Engineer: What surface of the target does the binder cover?

Analyst: The target is a MoaD family protein from a Candidatus Bathyarchaeota archaeon. The binder, a nanobody, covers a strand face and neighbouring loops, where hydrophobic side chains lie beside serines and positive charges. All structures and outcomes here are computed, not measured.

Engineer: Each chain is numbered sequentially, without antibody numbering. The target is: MAKVQVKFLSGFKGAVRGRSAEISIAGGSTVEDLLKHLCDEFGEPLRSLIFKNGKSIVENLIIFVNGRNILTINGVKTVLRDGDQIILSTPVAGG

The starting binder, our first incumbent, is: DVQLVESGGGLVQPGGSLRLSCAASESFFSAYEWAWYRQGPGEQRELVAVIDTDDDTDYADSVKGRFTISRDNAKNMVYLLMSNLRPEDTAVYYCNRIDGGPWGQGTQVTVSS

What about lysine in place of the binder's Asp58, which forms a salt bridge with target Lys7?

Analyst: Predicted binding is much weaker, with no reliable pose. The mutation probably turns an attraction to Lys7 into repulsion.

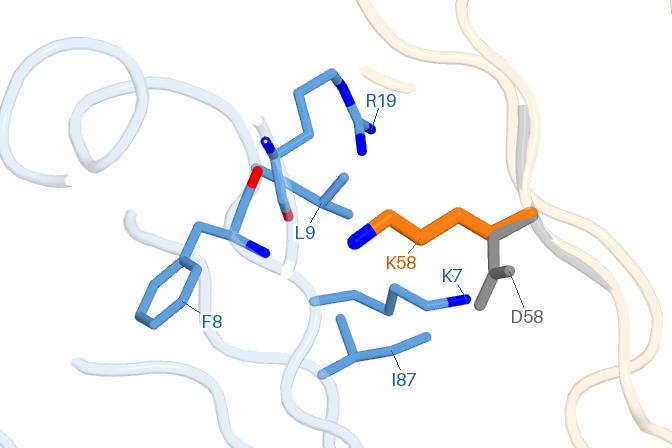
Lysine in place of Asp58, overlaid on the earlier pose near Lys7, with the old side chain gray, the new orange and target residues blue. In every panel, a dashed line is a polar contact in that particular model; some don't hold up in repeat predictions, and the text doesn't count them.

Engineer: And tyrosine in place of Glu33? That CDR1 glutamate rests on target Leu9 and hydrogen-bonds to Ser10 and Ser89.

Analyst: It is predicted to be harmful, and no dependable pose emerges. A bulky ring likely cannot reproduce the carboxylate's hydrogen bonds.

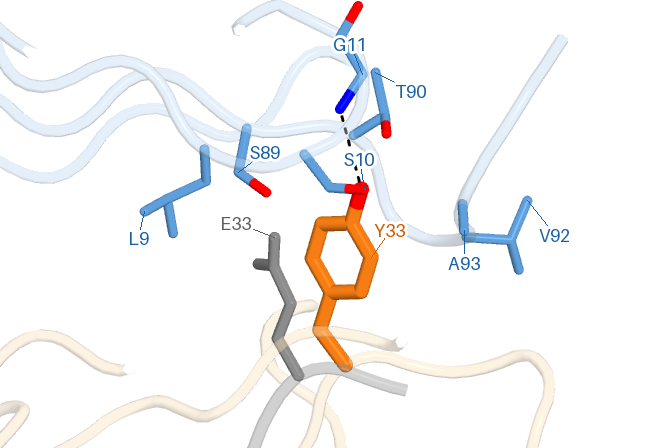
Tyrosine in place of Glu33, near target Leu9, Ser10 and Ser89.

Engineer: What about aspartate in place of that same Glu33?

Analyst: Predicted binding is stronger, making this the incumbent. Asp33 still bonds to both target serines, while binder Asp52 gains a bond to the Ser10 backbone. The shorter acid may let the loops settle better.

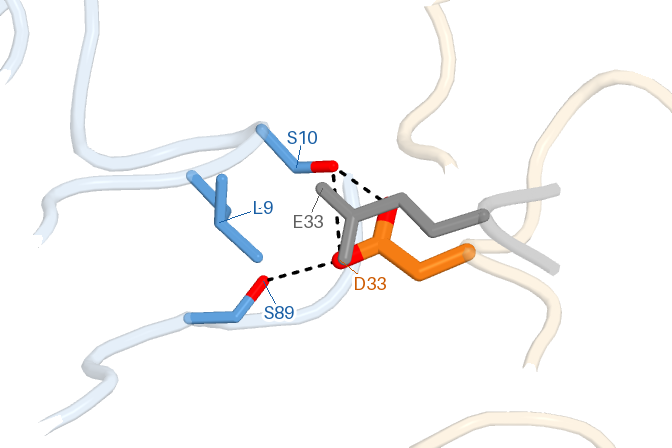
Aspartate in place of Glu33, with target Leu9, Ser10 and Ser89.

Engineer: Next come phenylalanine in place of Val50, serine in place of Asp56, phenylalanine in place of Asp58 and valine in place of Ile98. On the target, Val50 touches Leu9, Asp56 pairs with Lys13 and Arg19, Asp58 grazes Lys7 and Ile87, and Ile98 meets Ile62 and Phe64.

Analyst: Together they are predicted to be harmful. Both rings reach target Ile87, but Ser56 has only a hydrogen bond to Lys7, and Val98 shifts to Leu9. Lost salt bridges may outweigh added packing, though no mutation is isolated.

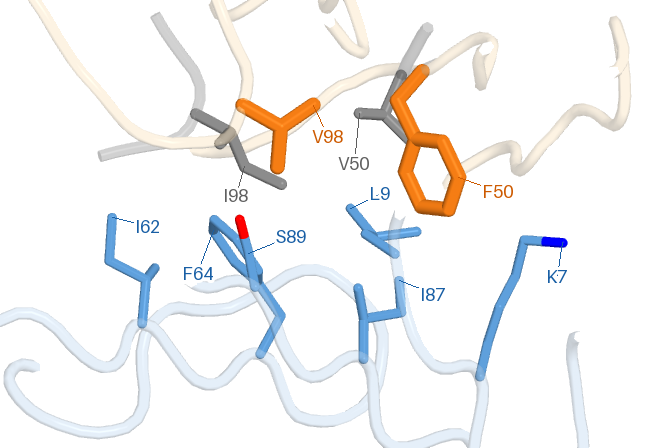
Valine in place of Ile98 and phenylalanine in place of Val50, with target Leu9, Phe64 and Ile87.

Engineer: How about threonine in place of Asp52? This CDR2 aspartate touches target Leu9, bonds to Ser10's backbone and pairs with Lys13.

Analyst: Predicted binding is much stronger, so it becomes the incumbent. Thr52 only brushes the target, but binder Asp33 and Thr53 gain hydrogen bonds to Ser10. Removing one of several clustered acids may let its neighbours sit better.

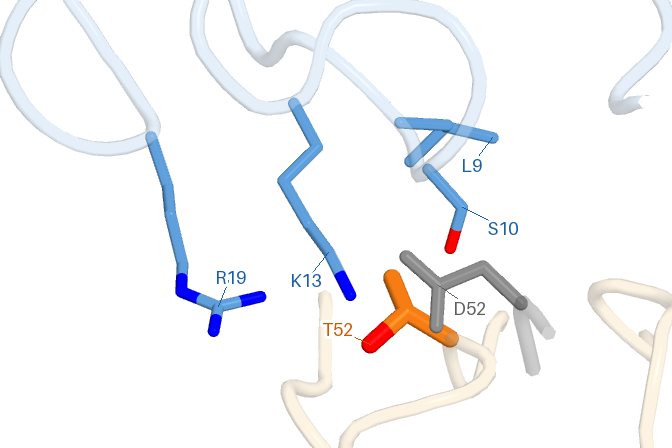
Threonine in place of Asp52, near target Leu9, Ser10, Lys13 and Arg19.

Engineer: And serine in place of Ala31, which grazes target Val92?

Analyst: It is predicted to be harmless, and the incumbent stays. Serine makes the same glancing contact, apparently finding no partner for its hydroxyl.

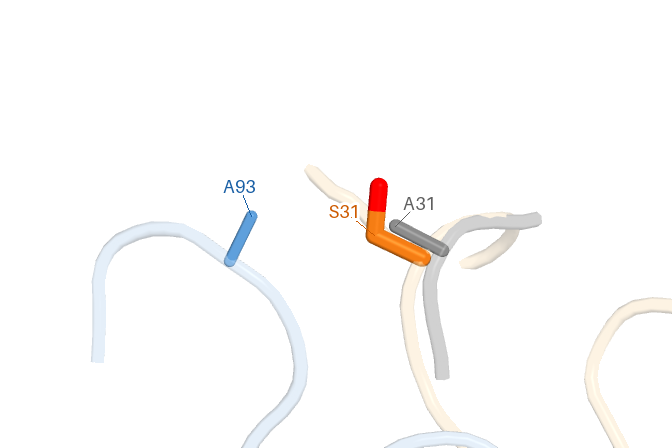
Serine in place of Ala31, near target Ala93.

Engineer: Consider glutamate in place of Asp33, aspartate in place of Thr52, glycine in place of Asp55 and alanine in place of Asp58. Asp33 bonds to target Ser10, Thr52 skims Leu9, Ser10 and Arg19, Asp55 has no lasting contact, and Asp58 touches Lys7.

Analyst: The set is predicted to be very harmful. Asp52 regains target Lys13, but binder Thr53 loses Ser10. Undoing both earlier gains is the likely cause, although the other mutations may contribute.

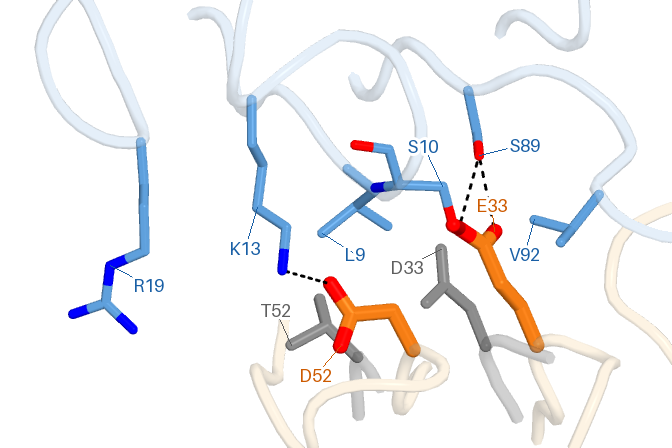
Glutamate in place of Asp33 and aspartate in place of Thr52, with target Ser10, Lys13 and Ser89.

Engineer: What about glycine in place of Asp99, a CDR3 residue just brushing target Ile62?

Analyst: Predicted binding is about the same, so the incumbent stands. Glycine skims target Ile62 and Phe64, suggesting the acid contributes little.

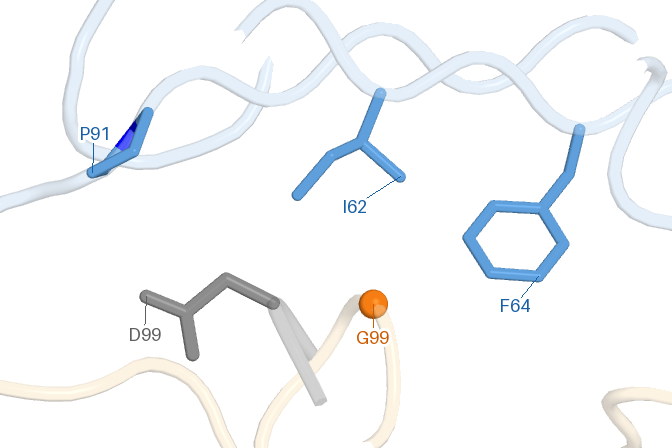
Glycine in place of Asp99, near target Ile62, Phe64 and Pro91.

Engineer: Now take serine in place of Thr52, leucine in place of Asp54, serine in place of Asp56 and threonine in place of Asp99. Thr52 and Asp99 touch the target lightly. Asp54 pairs with its Lys13 and Arg19, and Asp56 with Lys7 and Arg19.

Analyst: Predicted binding is far weaker, without a trustworthy pose. Removing both acids facing that positive patch is a plausible cause, though the mutations cannot be separated.

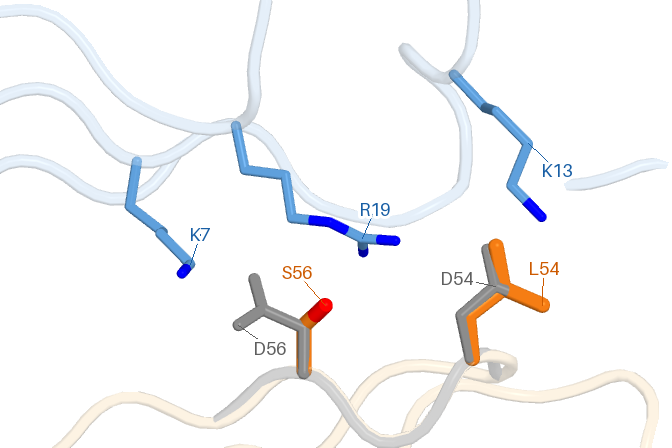
Serine in place of Asp56 and leucine in place of Asp54, overlaid on the earlier pose near target Lys7, Lys13 and Arg19.

Engineer: What of tyrosine in place of Phe28, phenylalanine in place of Val50, tyrosine in place of Asp56 and serine in place of Asp99? Phe28 has no stable contact, Val50 touches target Leu9, Asp56 bridges Lys7 and Arg19, and Asp99 grazes Ile62.

Analyst: The combination is predicted to be harmless, leaving the incumbent unchanged. Phe50 spreads across target Lys7, Leu9 and Ile87, and Tyr56 lies against Arg19. Packing may offset the lost salt bridges.

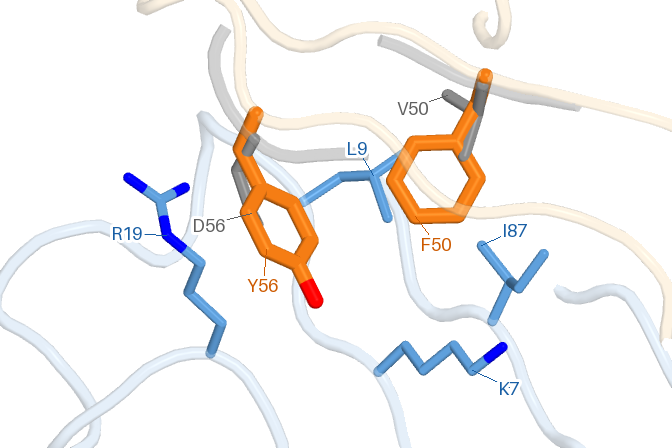
Phenylalanine in place of Val50 and tyrosine in place of Asp56, with target Lys7, Leu9, Arg19 and Ile87.

Engineer: And glutamine in place of Tyr32, which has no persistent target contact?

Analyst: Predicted binding hardly changes, and the incumbent remains. Glutamine finds no steady partner either.

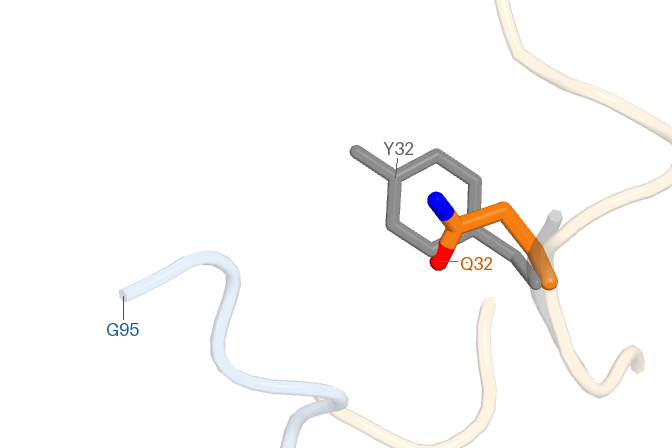
Glutamine in place of Tyr32, near target Gly95.

Engineer: Suppose we have valine in place of Tyr32, tyrosine in place of Thr53, tyrosine in place of Asp58 and leucine in place of Ile98. Tyr32 is mostly free, Thr53 bonds to target Ser10, Asp58 touches Lys7, and Ile98 meets Leu9, Phe64 and Ser89.

Analyst: Predicted binding is weaker. Tyr53 rests on target Ser10 and Val92 without hydrogen bonds, Tyr58 moves onto Leu9 and Ile87, and Leu98 keeps only Phe64. Binder Asp33 also loses a bond to Ser10, so disruption there may be responsible.

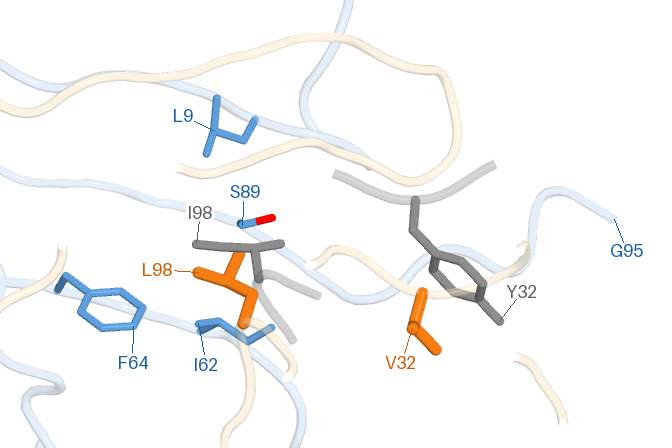
Leucine in place of Ile98 and valine in place of Tyr32, with target Leu9, Phe64 and Gly95.

Engineer: What about asparagine in place of Phe28, serine in place of Thr53, alanine in place of Asp58 and valine in place of Ile98, starting from those same contacts?

Analyst: These are predicted to be harmless, and the incumbent holds. Ser53 keeps the bonds to target Ser10, Ala58 touches Lys7, and Val98 covers Leu9 and Phe64. The smaller residues seem to preserve the essentials.

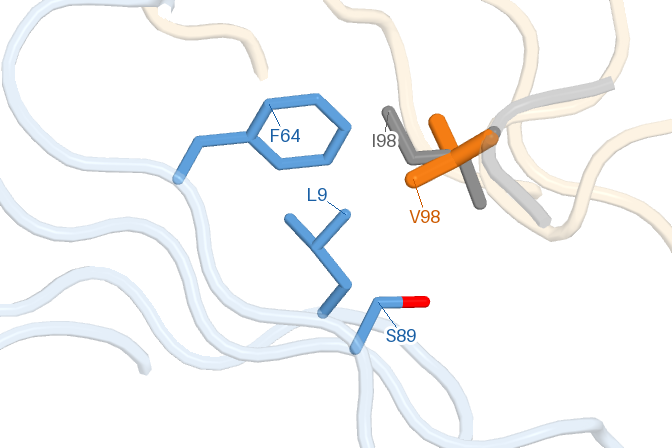
Valine in place of Ile98, with target Leu9, Phe64 and Ser89.

Engineer: Then leucine in place of Phe28, alanine in place of Asp58, glycine in place of Asp99 and threonine in place of Gly101? Asp58 touches target Lys7, Asp99 grazes Ile62, and the others lack steady contacts.

Analyst: The set is predicted to be helpful, and all four carry forward in a new incumbent. Ala58 keeps target Lys7, while binder Thr52 gains Leu9 and Ile98 trades Ser89 for Ile62. Leu28 and Thr101 stay clear of the target. Closer packing may help, but no single mutation earns the credit.

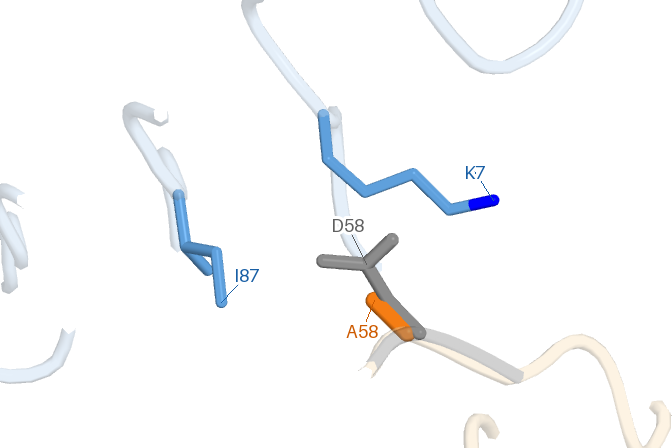
Alanine in place of Asp58, with target Lys7 and Ile87.

Engineer: How about isoleucine in place of Gly99, which skims target Ile62 and Pro91?

Analyst: Predicted binding is weaker. Isoleucine presses against both, but binder Asp54 loses its salt bridge to Lys13, and Asp56 its bridge to Arg19. The bulk may nudge the binder out of position.

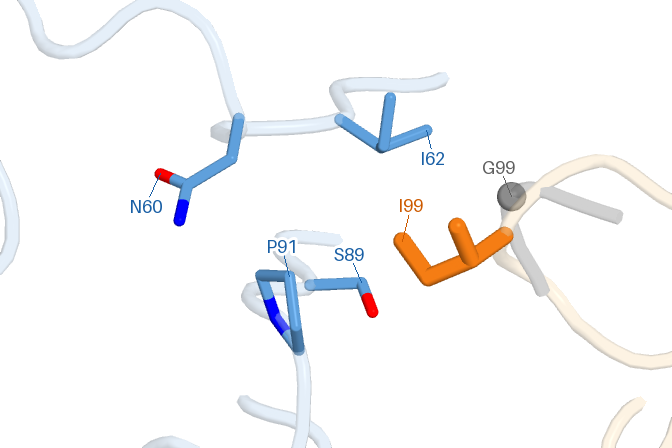
Isoleucine in place of Gly99, near target Ile62 and Pro91.

Engineer: And tryptophan in place of Asp33, which hydrogen-bonds to target Ser10?

Analyst: It is predicted to be very harmful, with no credible pose. As with tyrosine, a large ring probably crowds a spot suited to a small acid.

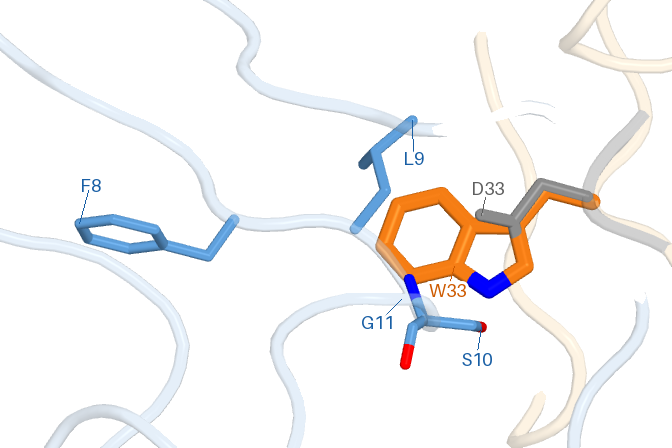
Tryptophan in place of Asp33, overlaid on the earlier pose near target Leu9 and Ser10.

Engineer: What about isoleucine in place of Thr53, whose side chain and backbone both bond to target Ser10?

Analyst: Predicted binding is essentially unchanged, so the incumbent stays. The backbone bond survives, and packing against target Ser10 and Val92 may compensate for the missing hydroxyl.

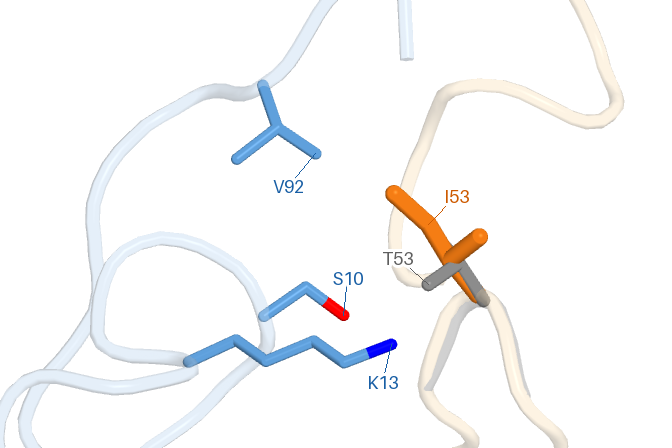
Isoleucine in place of Thr53, with target Ser10, Lys13 and Val92.

Engineer: Which design is best overall?

Analyst: The incumbent with Leu28, Asp33, Thr52, Ala58, Gly99 and Thr101, whose predicted binding is far stronger than the starting binder's. Its sequence is: DVQLVESGGGLVQPGGSLRLSCAASESLFSAYDWAWYRQGPGEQRELVAVITTDDDTAYADSVKGRFTISRDNAKNMVYLLMSNLRPEDTAVYYCNRIGGTPWGQGTQVTVSS

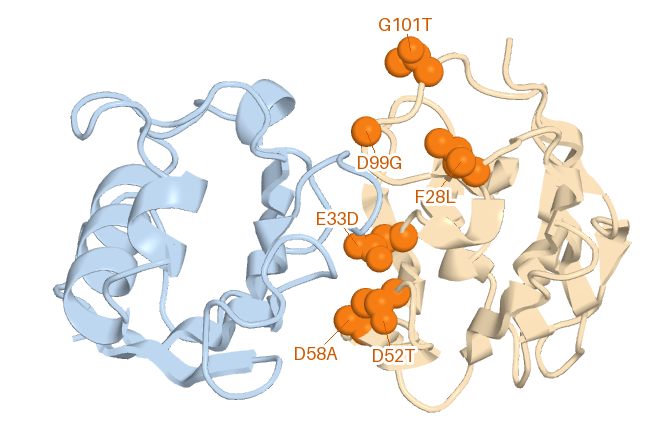
The final complex, with the target pale blue, the binder pale orange and mutated side chains as orange spheres.

Engineer: So what does this target want from a binder?

Analyst: The predictions favor hydrogen bonds to target Ser10, from a short acid at binder position 33 and the backbone at 53, with threonine rather than aspartate at 52. They favor acids at 54 and 56 facing target Lys7, Lys13 and Arg19, although tyrosine at 56 is tolerated in one combination. Hydrophobic binder residues Tyr37, Leu47, Val50 and Ile98 cover the target's Leu9, Ile62 and Phe64, while alanine suffices at 58. The predictions argue against aromatic rings at 33, lysine at 58, isoleucine's bulk at 99 and, less certainly, losing the acids at 54 and 56 together.